The target is a ClpX-type ZB domain-containing protein from Bacilli.

Target sequence: MNNELAGLYECFNKDGIALFTDKLIEFINKYEYVFSKFVFKDTLEAIKKFDSIDFYLGTSEDNLEAMVFHYSGQMKKATEEEICYNVIHLIWDIATFMTQEVCPSCQDENLKIASSIDGTKIYKTCDNCLITILNNEFIDRPQEMISATKEQVNKIV

Starting minibinder: MSMKETVEKLIREAKYKELRKYLEEIIKQHGPDEAAELAEEILDIIEEYIKKNGDKITPAQKAVIAFALRFLEKLFPIYYKRIDKILEMLQ

Folding the sequences together gives this model.
């Protein structure tokens, strides 16, 4: 598990962002029995079905390259829980559209567009201070959020 | 001025953007394994600061500490449990 993931990260430059993302999803499907211990069932089922073509990129290829280079050594030593955390947050960073709207709380990060699992609610959220906005109102952060698809983002932008 | 003194000063003065920039520069100058050891030292400094200052930590200083901890959590997933514990202490 560990060395396989580190190997995926080390191959990012050869694969590019789309193939790399598909390989991360394949890795999740291969190790579902591990991910299911640490990831909510409905969230995991949604992520297992992600196709990179359905999402706007949330980060640049250069930034992703720097991140996966930084993570690869850590994943060689990581616990199963730390691996699952890193992989899920990495998919969030890749697939979650970042707007030009600055977070009203921290003034340091731009808001991202997220979705409820059933796709009926579209949130703006800050990765830094975790505030969550639904219909222009601050709400308690939902237990589960996933990246919004291009279709969902286009309805709100 | 030492890393410890610098981090403590920037927390005390509630200067998050300067603290983040300082941490980024230190971490960038090292390979991933050395950066992880350095991050652990930074977590030790922050944890000690919280324990030492307790209720004297202002809301602005708490916000700076929390933002710095979430920045480190993103870069060092191997510390995410420890960082979550430190964030609980801050409340």
């Amino acid at each position: 598990m560990n060395n396989e993931l580190a190997g995926l990260y080390e191959c990012f430059n050869k694969d590019g962002i789309a193939l790399f993302t598909d390989k991360l999803i394949e890795f999740i499907n291969k190790y579902e029995y591990v991910f299911s211990k640490f990831v909510f069932k409905d969230t995991l089922e949604a992520i297992k079905k992600f196709d990179s073509i359905d999402f706007y990129l949330g980060t640049s290829e250069d930034n992703l390259e720097a991140m996966v280079f930084h993570y690869s050594g850590q994943m060689k030593k990581a616990t199963e829980e730390e691996i699952c955390y890193n992989v899920i947050h990495l998919i969030w960073d890749i697939a979650t559209f970042m707007t030009q709207e600055v977070c009203p709380s921290c003034q340091d990060e731009n808001l991202k567009i997220a979705s409820s699992i059933d796709g009926t609610k579209i949130y703006k959220t800050c990765d830094n201070c975790l505030i969550t906005i639904l219909n222009n109102e601050f709400i308690d952060r939902p237990q589960e959020m996933i990246s919004a698809t291009k279709e969902q983002v286009n309805k709100i932008v | 001025m030492s890393m410890k003194e610098t981090v403590e000063k920037l927390i005390r003065e509630a200067k998050y953007k300067e603290l983040r920039k300082y941490l980024e520069e230190i971490i960038k100058q090292h390979g991933p394994d050395e950066a992880a050891e350095l991050a652990e030292e930074i977590l030790d400094i922050i944890e000690e600061y919280i324990k030492k200052n307790g209720d004297k930590i202002t809301p602005a200083q708490k916000a700076v500490i929390a933002f710095a901890l979430r920045f480190l959590e993103k870069l060092f997933p191997i510390y995410y449990k420890r960082i979550d514990k430190i964030l609980e202490m801050l409340q």

All structures and binding effects here are computed predictions, not laboratory measurements.

## Trial 1

Problem: Report the expected binding outcome of R70N and Y80W relative to the reference (the best design so far, initially the starting binder).

Solution: Likely much impaired. In the reference, binder R70 lies against target L130, while binder Y80 hydrogen-bonds to target E81 and rests on E82 and Y85. Tryptophan may fit that site poorly, but the variant has no reliable pose to show which change matters.

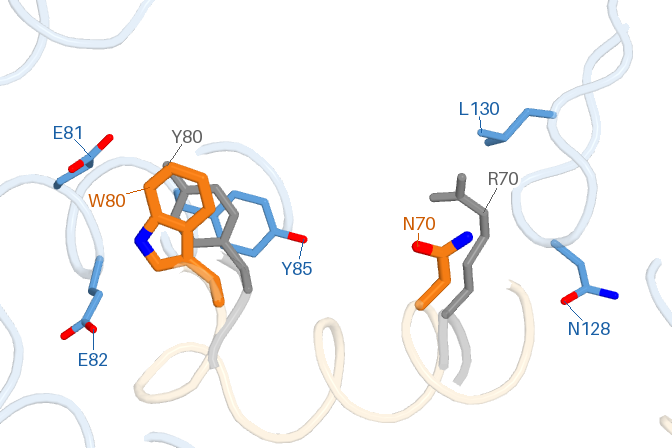
Y80W and R70N near target E81, E82, Y85 and L130, with old side chains gray, new ones orange and target residues blue. Throughout, dashed lines are the polar contacts of just the one model drawn; the text goes by what most predictions agree on, which may be fewer bonds.

## Trial 2

Problem: Do R20A and P77L weaken or strengthen predicted binding?

Solution: They weaken it greatly, leaving no credible placement. Alanine cannot make R20's salt bridge to target D108. Binder P77, in a loop, nestles among target Y71, Q74, M75, Y85 and N86, where leucine may crowd the site or loosen the turn.

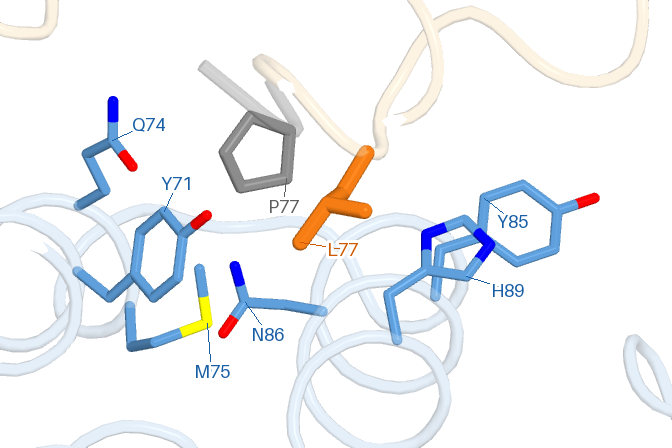
P77L among target Y71, Q74, M75, Y85 and N86.

## Trial 3

Problem: Do E73N and I78E bring about stronger modelled binding than the reference's?

Solution: No, modelled binding weakens sharply and the pose is uncertain. In the reference, binder E73 leans on target Y85, and binder I78 on target Q74 and E82. A glutamate beside E82 could be repelled, though neither change is tested alone.

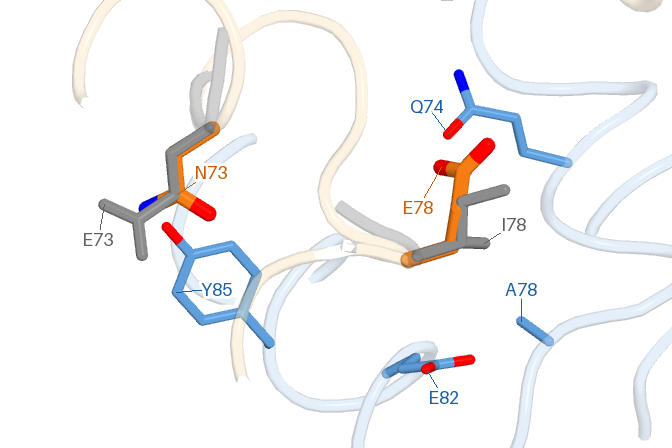
I78E and E73N, overlaid on the reference pose, near target Q74, E82 and Y85.

## Trial 4

Problem: Would the K74M, F76A variant be expected to bind less well than the reference?

Solution: Yes, far weaker binding is predicted, with no dependable pose. Methionine lacks the charge for K74's salt bridge to target D93, and alanine lacks the ring that F76 sets against target H70. Either loss could contribute.

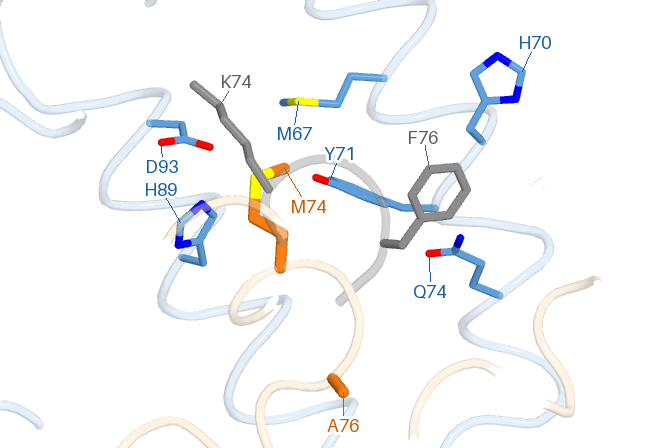
K74M and F76A near target H70, Y71 and D93.

## Trial 5

Problem: Are K74E and L75A likely to be harmful to binding?

Solution: Yes, likely very harmful; the binder finds no convincing placement. Both positions lie on binder helix 4. Glutamate would bring a like charge toward target D93, while alanine would give up much of L75's packing against target H70.

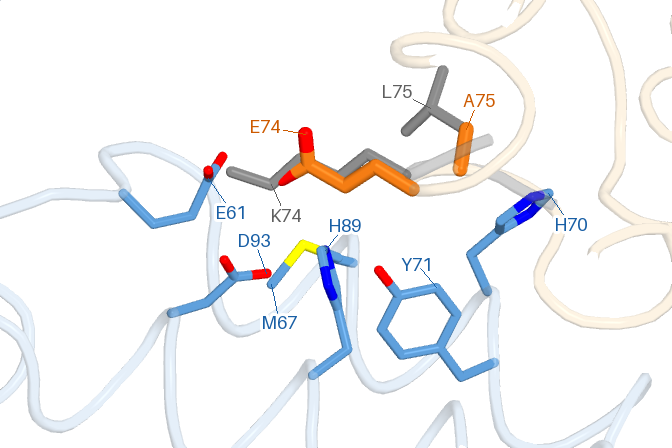
K74E and L75A near target M67, H70 and D93.

## Trial 6

Problem: What is the predicted binding outcome of R20L and L75F?

Solution: A large improvement, and both changes enter the reference. Where L75's side chain met only target H70, F75 covers A66, M67 and H70, keeping a backbone hydrogen bond to Q74. Binder L20 loses the salt bridge to target D108 and makes no lasting contact. Fuller coverage of the target helix is the plausible, though unisolated, cause.

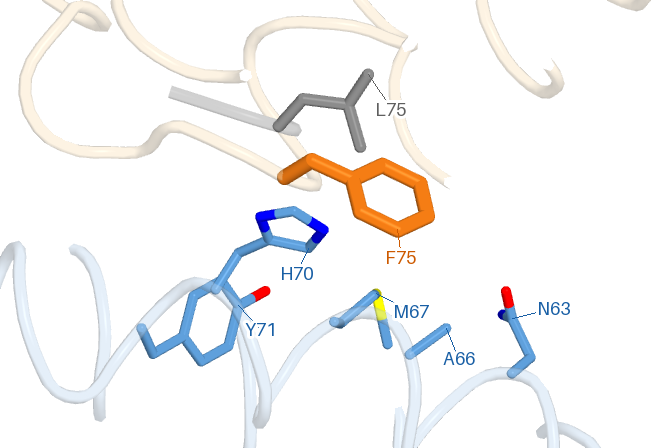
L75F against target A66, M67 and H70.

## Trial 7

Problem: Report the expected binding outcome of R70N and F75W relative to the reference.

Solution: Likely improved, and both are kept. Binder W75 retains phenylalanine's contacts and reaches target N63. On binder helix 2, E24 and K28 gain hydrogen bonds to target N63, and I27 a backbone bond to H70. Binder position 70 only grazes the target before and after, so the larger ring seems the likelier contributor. R70N's acceptance here also casts suspicion on Y80W in trial 1.

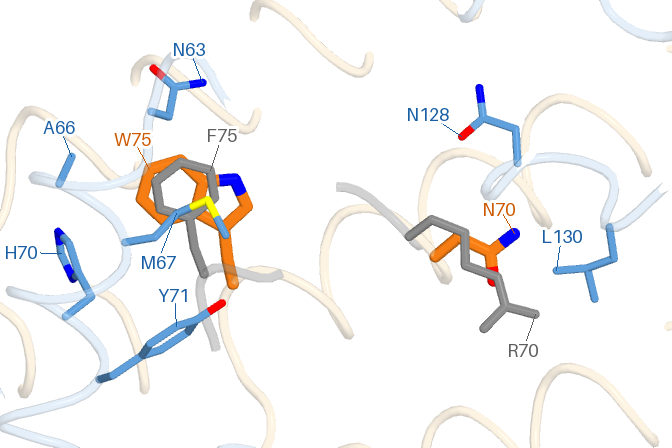
F75W and R70N near target N63, A66, M67, H70 and N128.

## Trial 8

Problem: Do E73D and K81L weaken or strengthen predicted binding?

Solution: Neither; it holds about steady, and the reference stays. Binder D73 keeps the hydrogen bond and packing with target Y85. Binder L81 still touches target E81 but loses the salt bridge. Added contacts from binder P77 and I78 may offset that loss and those of the helix 2 bonds to target N63 and H70.

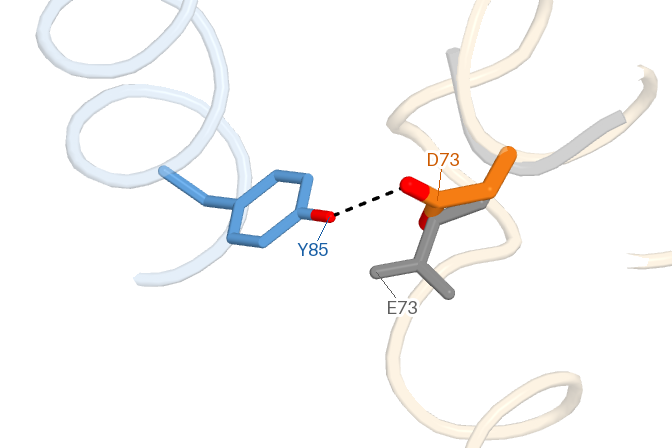
E73D beside target Y85.

## Trial 9

Problem: Do F67M and Y80S bring about stronger modelled binding than the reference's?

Solution: No, modelled binding weakens. Binder M67 only brushes target N128, where phenylalanine packed. Binder S80 loses tyrosine's hydrogen bond to target E81 and its contact with Y85, which binder E73 and P77 also leave. Serine is probably too short to support this patch.

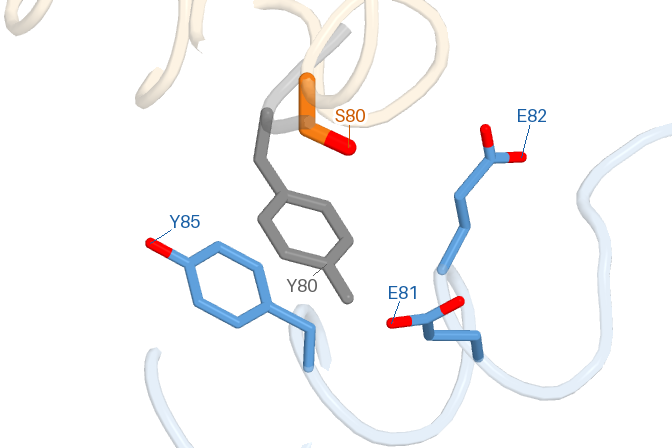
Y80S near target E81, E82 and Y85.

## Trial 10

Problem: Would the E24I, H30M variant be expected to bind less well than the reference?

Solution: Yes, weaker binding is expected. Isoleucine cannot replace E24's hydrogen bond to target N63, and binder K28 loses its bond there too. Binder H30 only skimmed target H70, and methionine makes no consistent contact. This suggests that N63 favors polar partners.

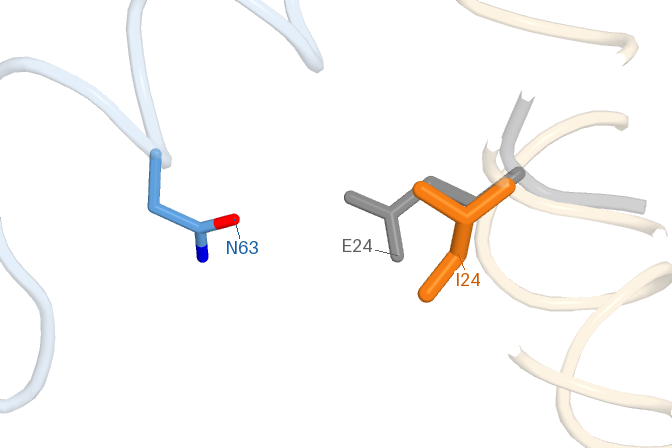
E24I near target N63.

## Trial 11

Problem: Are F76Y and K81R likely to be harmful to binding?

Solution: Yes, likely harmful. Binder Y76 still rests on target Q74. Binder R81 keeps the salt bridge to target E81 but not the packing, and binder I27 loses its backbone bond to target H70. These small shifts do not clearly explain the decline.

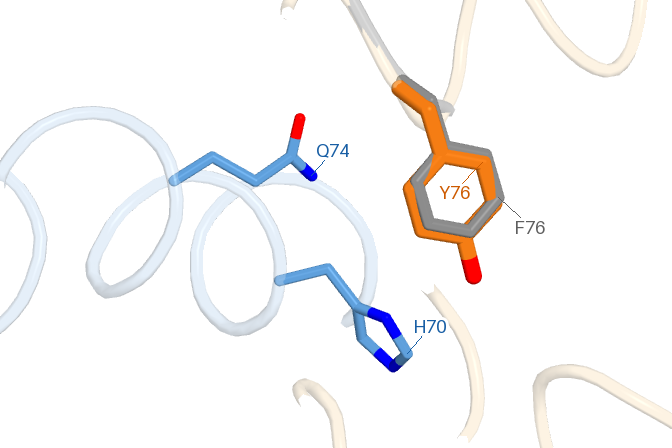
F76Y near target H70 and Q74.

## Trial 12

Problem: What is the predicted binding outcome of Y16H and Y80H?

Solution: An improvement, and both carry forward. Binder H16 hydrogen-bonds to target D108, which tyrosine merely touched. Binder H80 gives up packing on target E81 and E82 but keeps the E81 hydrogen bond and Y85 contact. A compact ring that can donate a hydrogen bond plausibly suits each acidic site, though the credit cannot be divided.

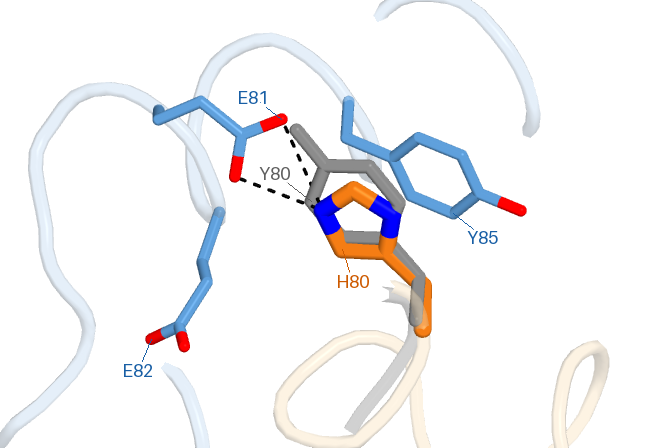
Y80H near target E81, E82 and Y85.

## Trial 13

Problem: Report the expected binding outcome of P32E and N70S relative to the reference.

Solution: Likely much impaired. Binder P32, on helix 3, sits against target F69, H70 and G73; glutamate trades this for a hydrogen bond to G73's backbone. Binder S70 loses only a faint touch on target N128, so the lost proline packing is the likelier cause. The bonds from binder I27 to target H70 and binder H80 to target E81 also disappear.

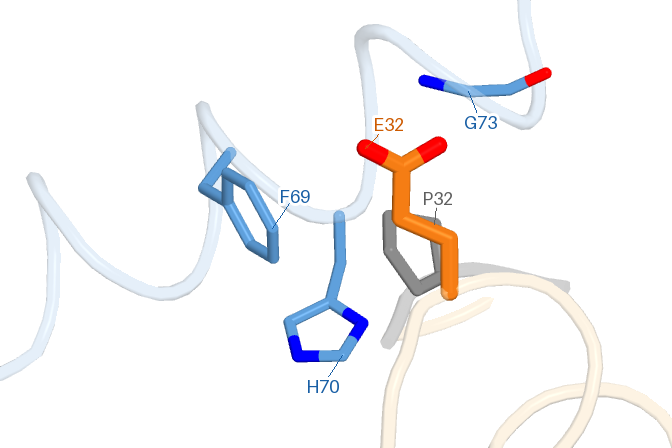
P32E beside target F69, H70 and G73.

## Trial 14

Problem: Do W75S and I78L weaken or strengthen predicted binding?

Solution: They weaken it greatly, and no trustworthy pose remains. Serine cannot cover target N63, A66, M67 and H70 as binder W75 does. That probably outweighs the subtler reshaping of binder I78 against target Q74 and E82.

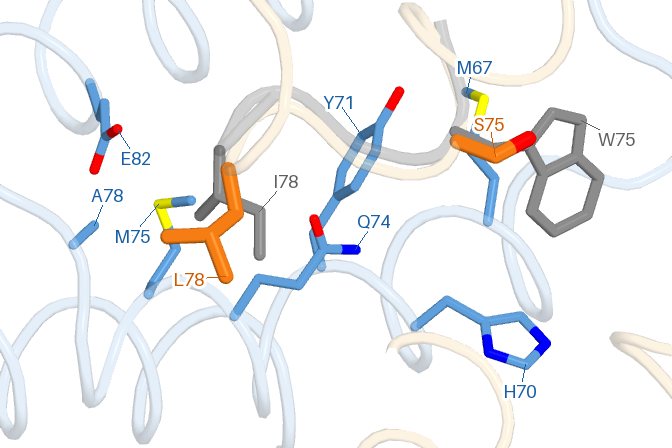
W75S and I78L near target M67, H70, Q74 and E82.

## Trial 15

Problem: Do P32K and I78K bring about stronger modelled binding than the reference's?

Solution: No, modelled binding falls steeply, with no settled placement. Flexible, charged lysines replace compact nonpolar residues facing target F69, H70 and G73, and target Q74 and E82. Variants with either charge at either binder position fare badly, suggesting a need for snug packing, although each carries two changes.

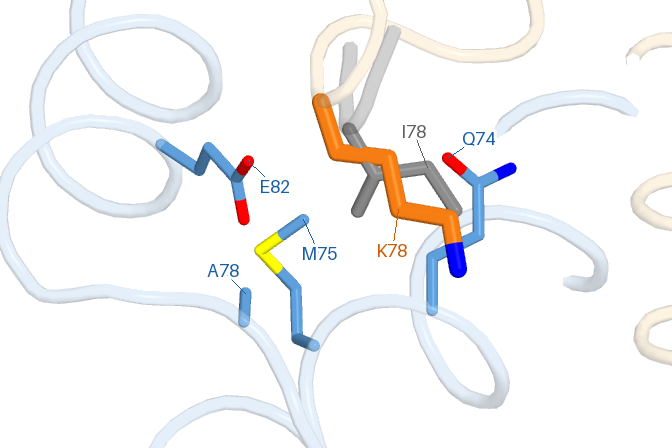
I78K, overlaid on the reference pose, near target Q74, M75 and E82.

## Trial 16

Problem: Would the K28R, K74E variant be expected to bind less well than the reference?

Solution: Yes, weaker binding is predicted. Binder R28 preserves the hydrogen bond to target N63. Binder E74 keeps its contacts with target M67 and Y71, but faces like charges at E61 and D93, where lysine formed salt bridges. Repulsion probably outweighs any relief from removing a positive charge near target K112. Binder H16 and E24 also lose their hydrogen bonds.

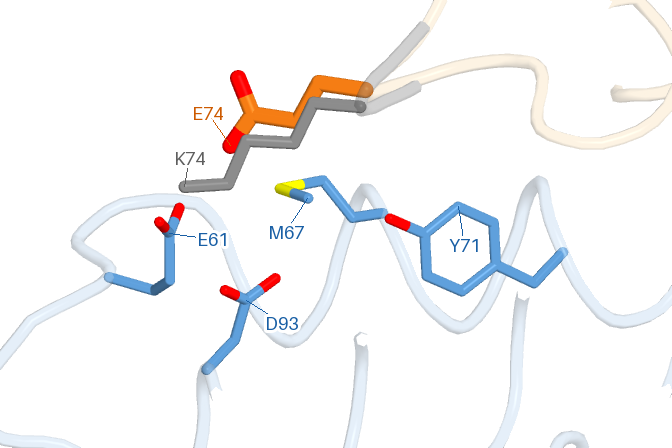
K74E near target E61, M67, Y71 and D93.

## What the target favors

The best design comes from trial 12. It carries Y16H, R20L, R70N, L75W and Y80H, and is predicted to bind far better than the start, with a confidently modelled interface.

Final sequence: MSMKETVEKLIREAKHKELLKYLEEIIKQHGPDEAAELAEEILDIIEEYIKKNGDKITPAQKAVIAFALNFLEKWFPIYHKRIDKILEMLQ

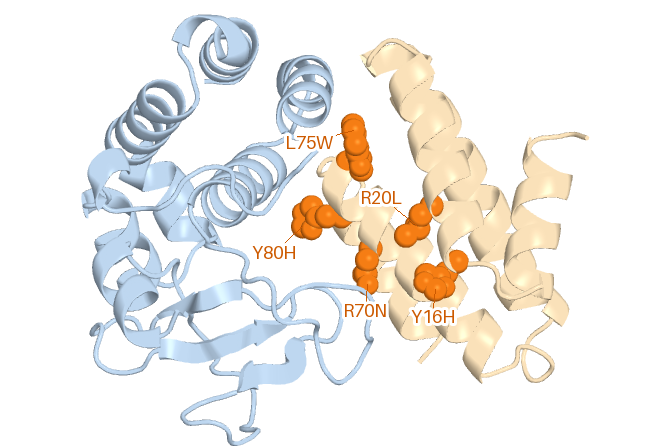
The final complex, with the target pale blue, the binder pale orange and side chains that differ from the start as orange spheres.

The predictions favor an interface centered on the end of binder helix 4 and the following loop: a large aromatic at 75 across target N63, A66, M67 and H70, lysine at 74 between target E61 and D93, and binder F76, P77 and I78 packed around target Q74. Nearby, they favor binder P32 against target F69, H70 and G73, and hydrogen-bonding side chains at binder 24 and 28 for target N63. Histidines at binder 16 and 80 suit target D108 and E81, and either acidic residue at binder 73 serves target Y85.

Since changes come in pairs, individual preferences remain inferences. The predictions disfavor small side chains at binder 75, loss of the positive charge at 74, charges at 32 or 78, leucine at 77, and tryptophan or serine at 80.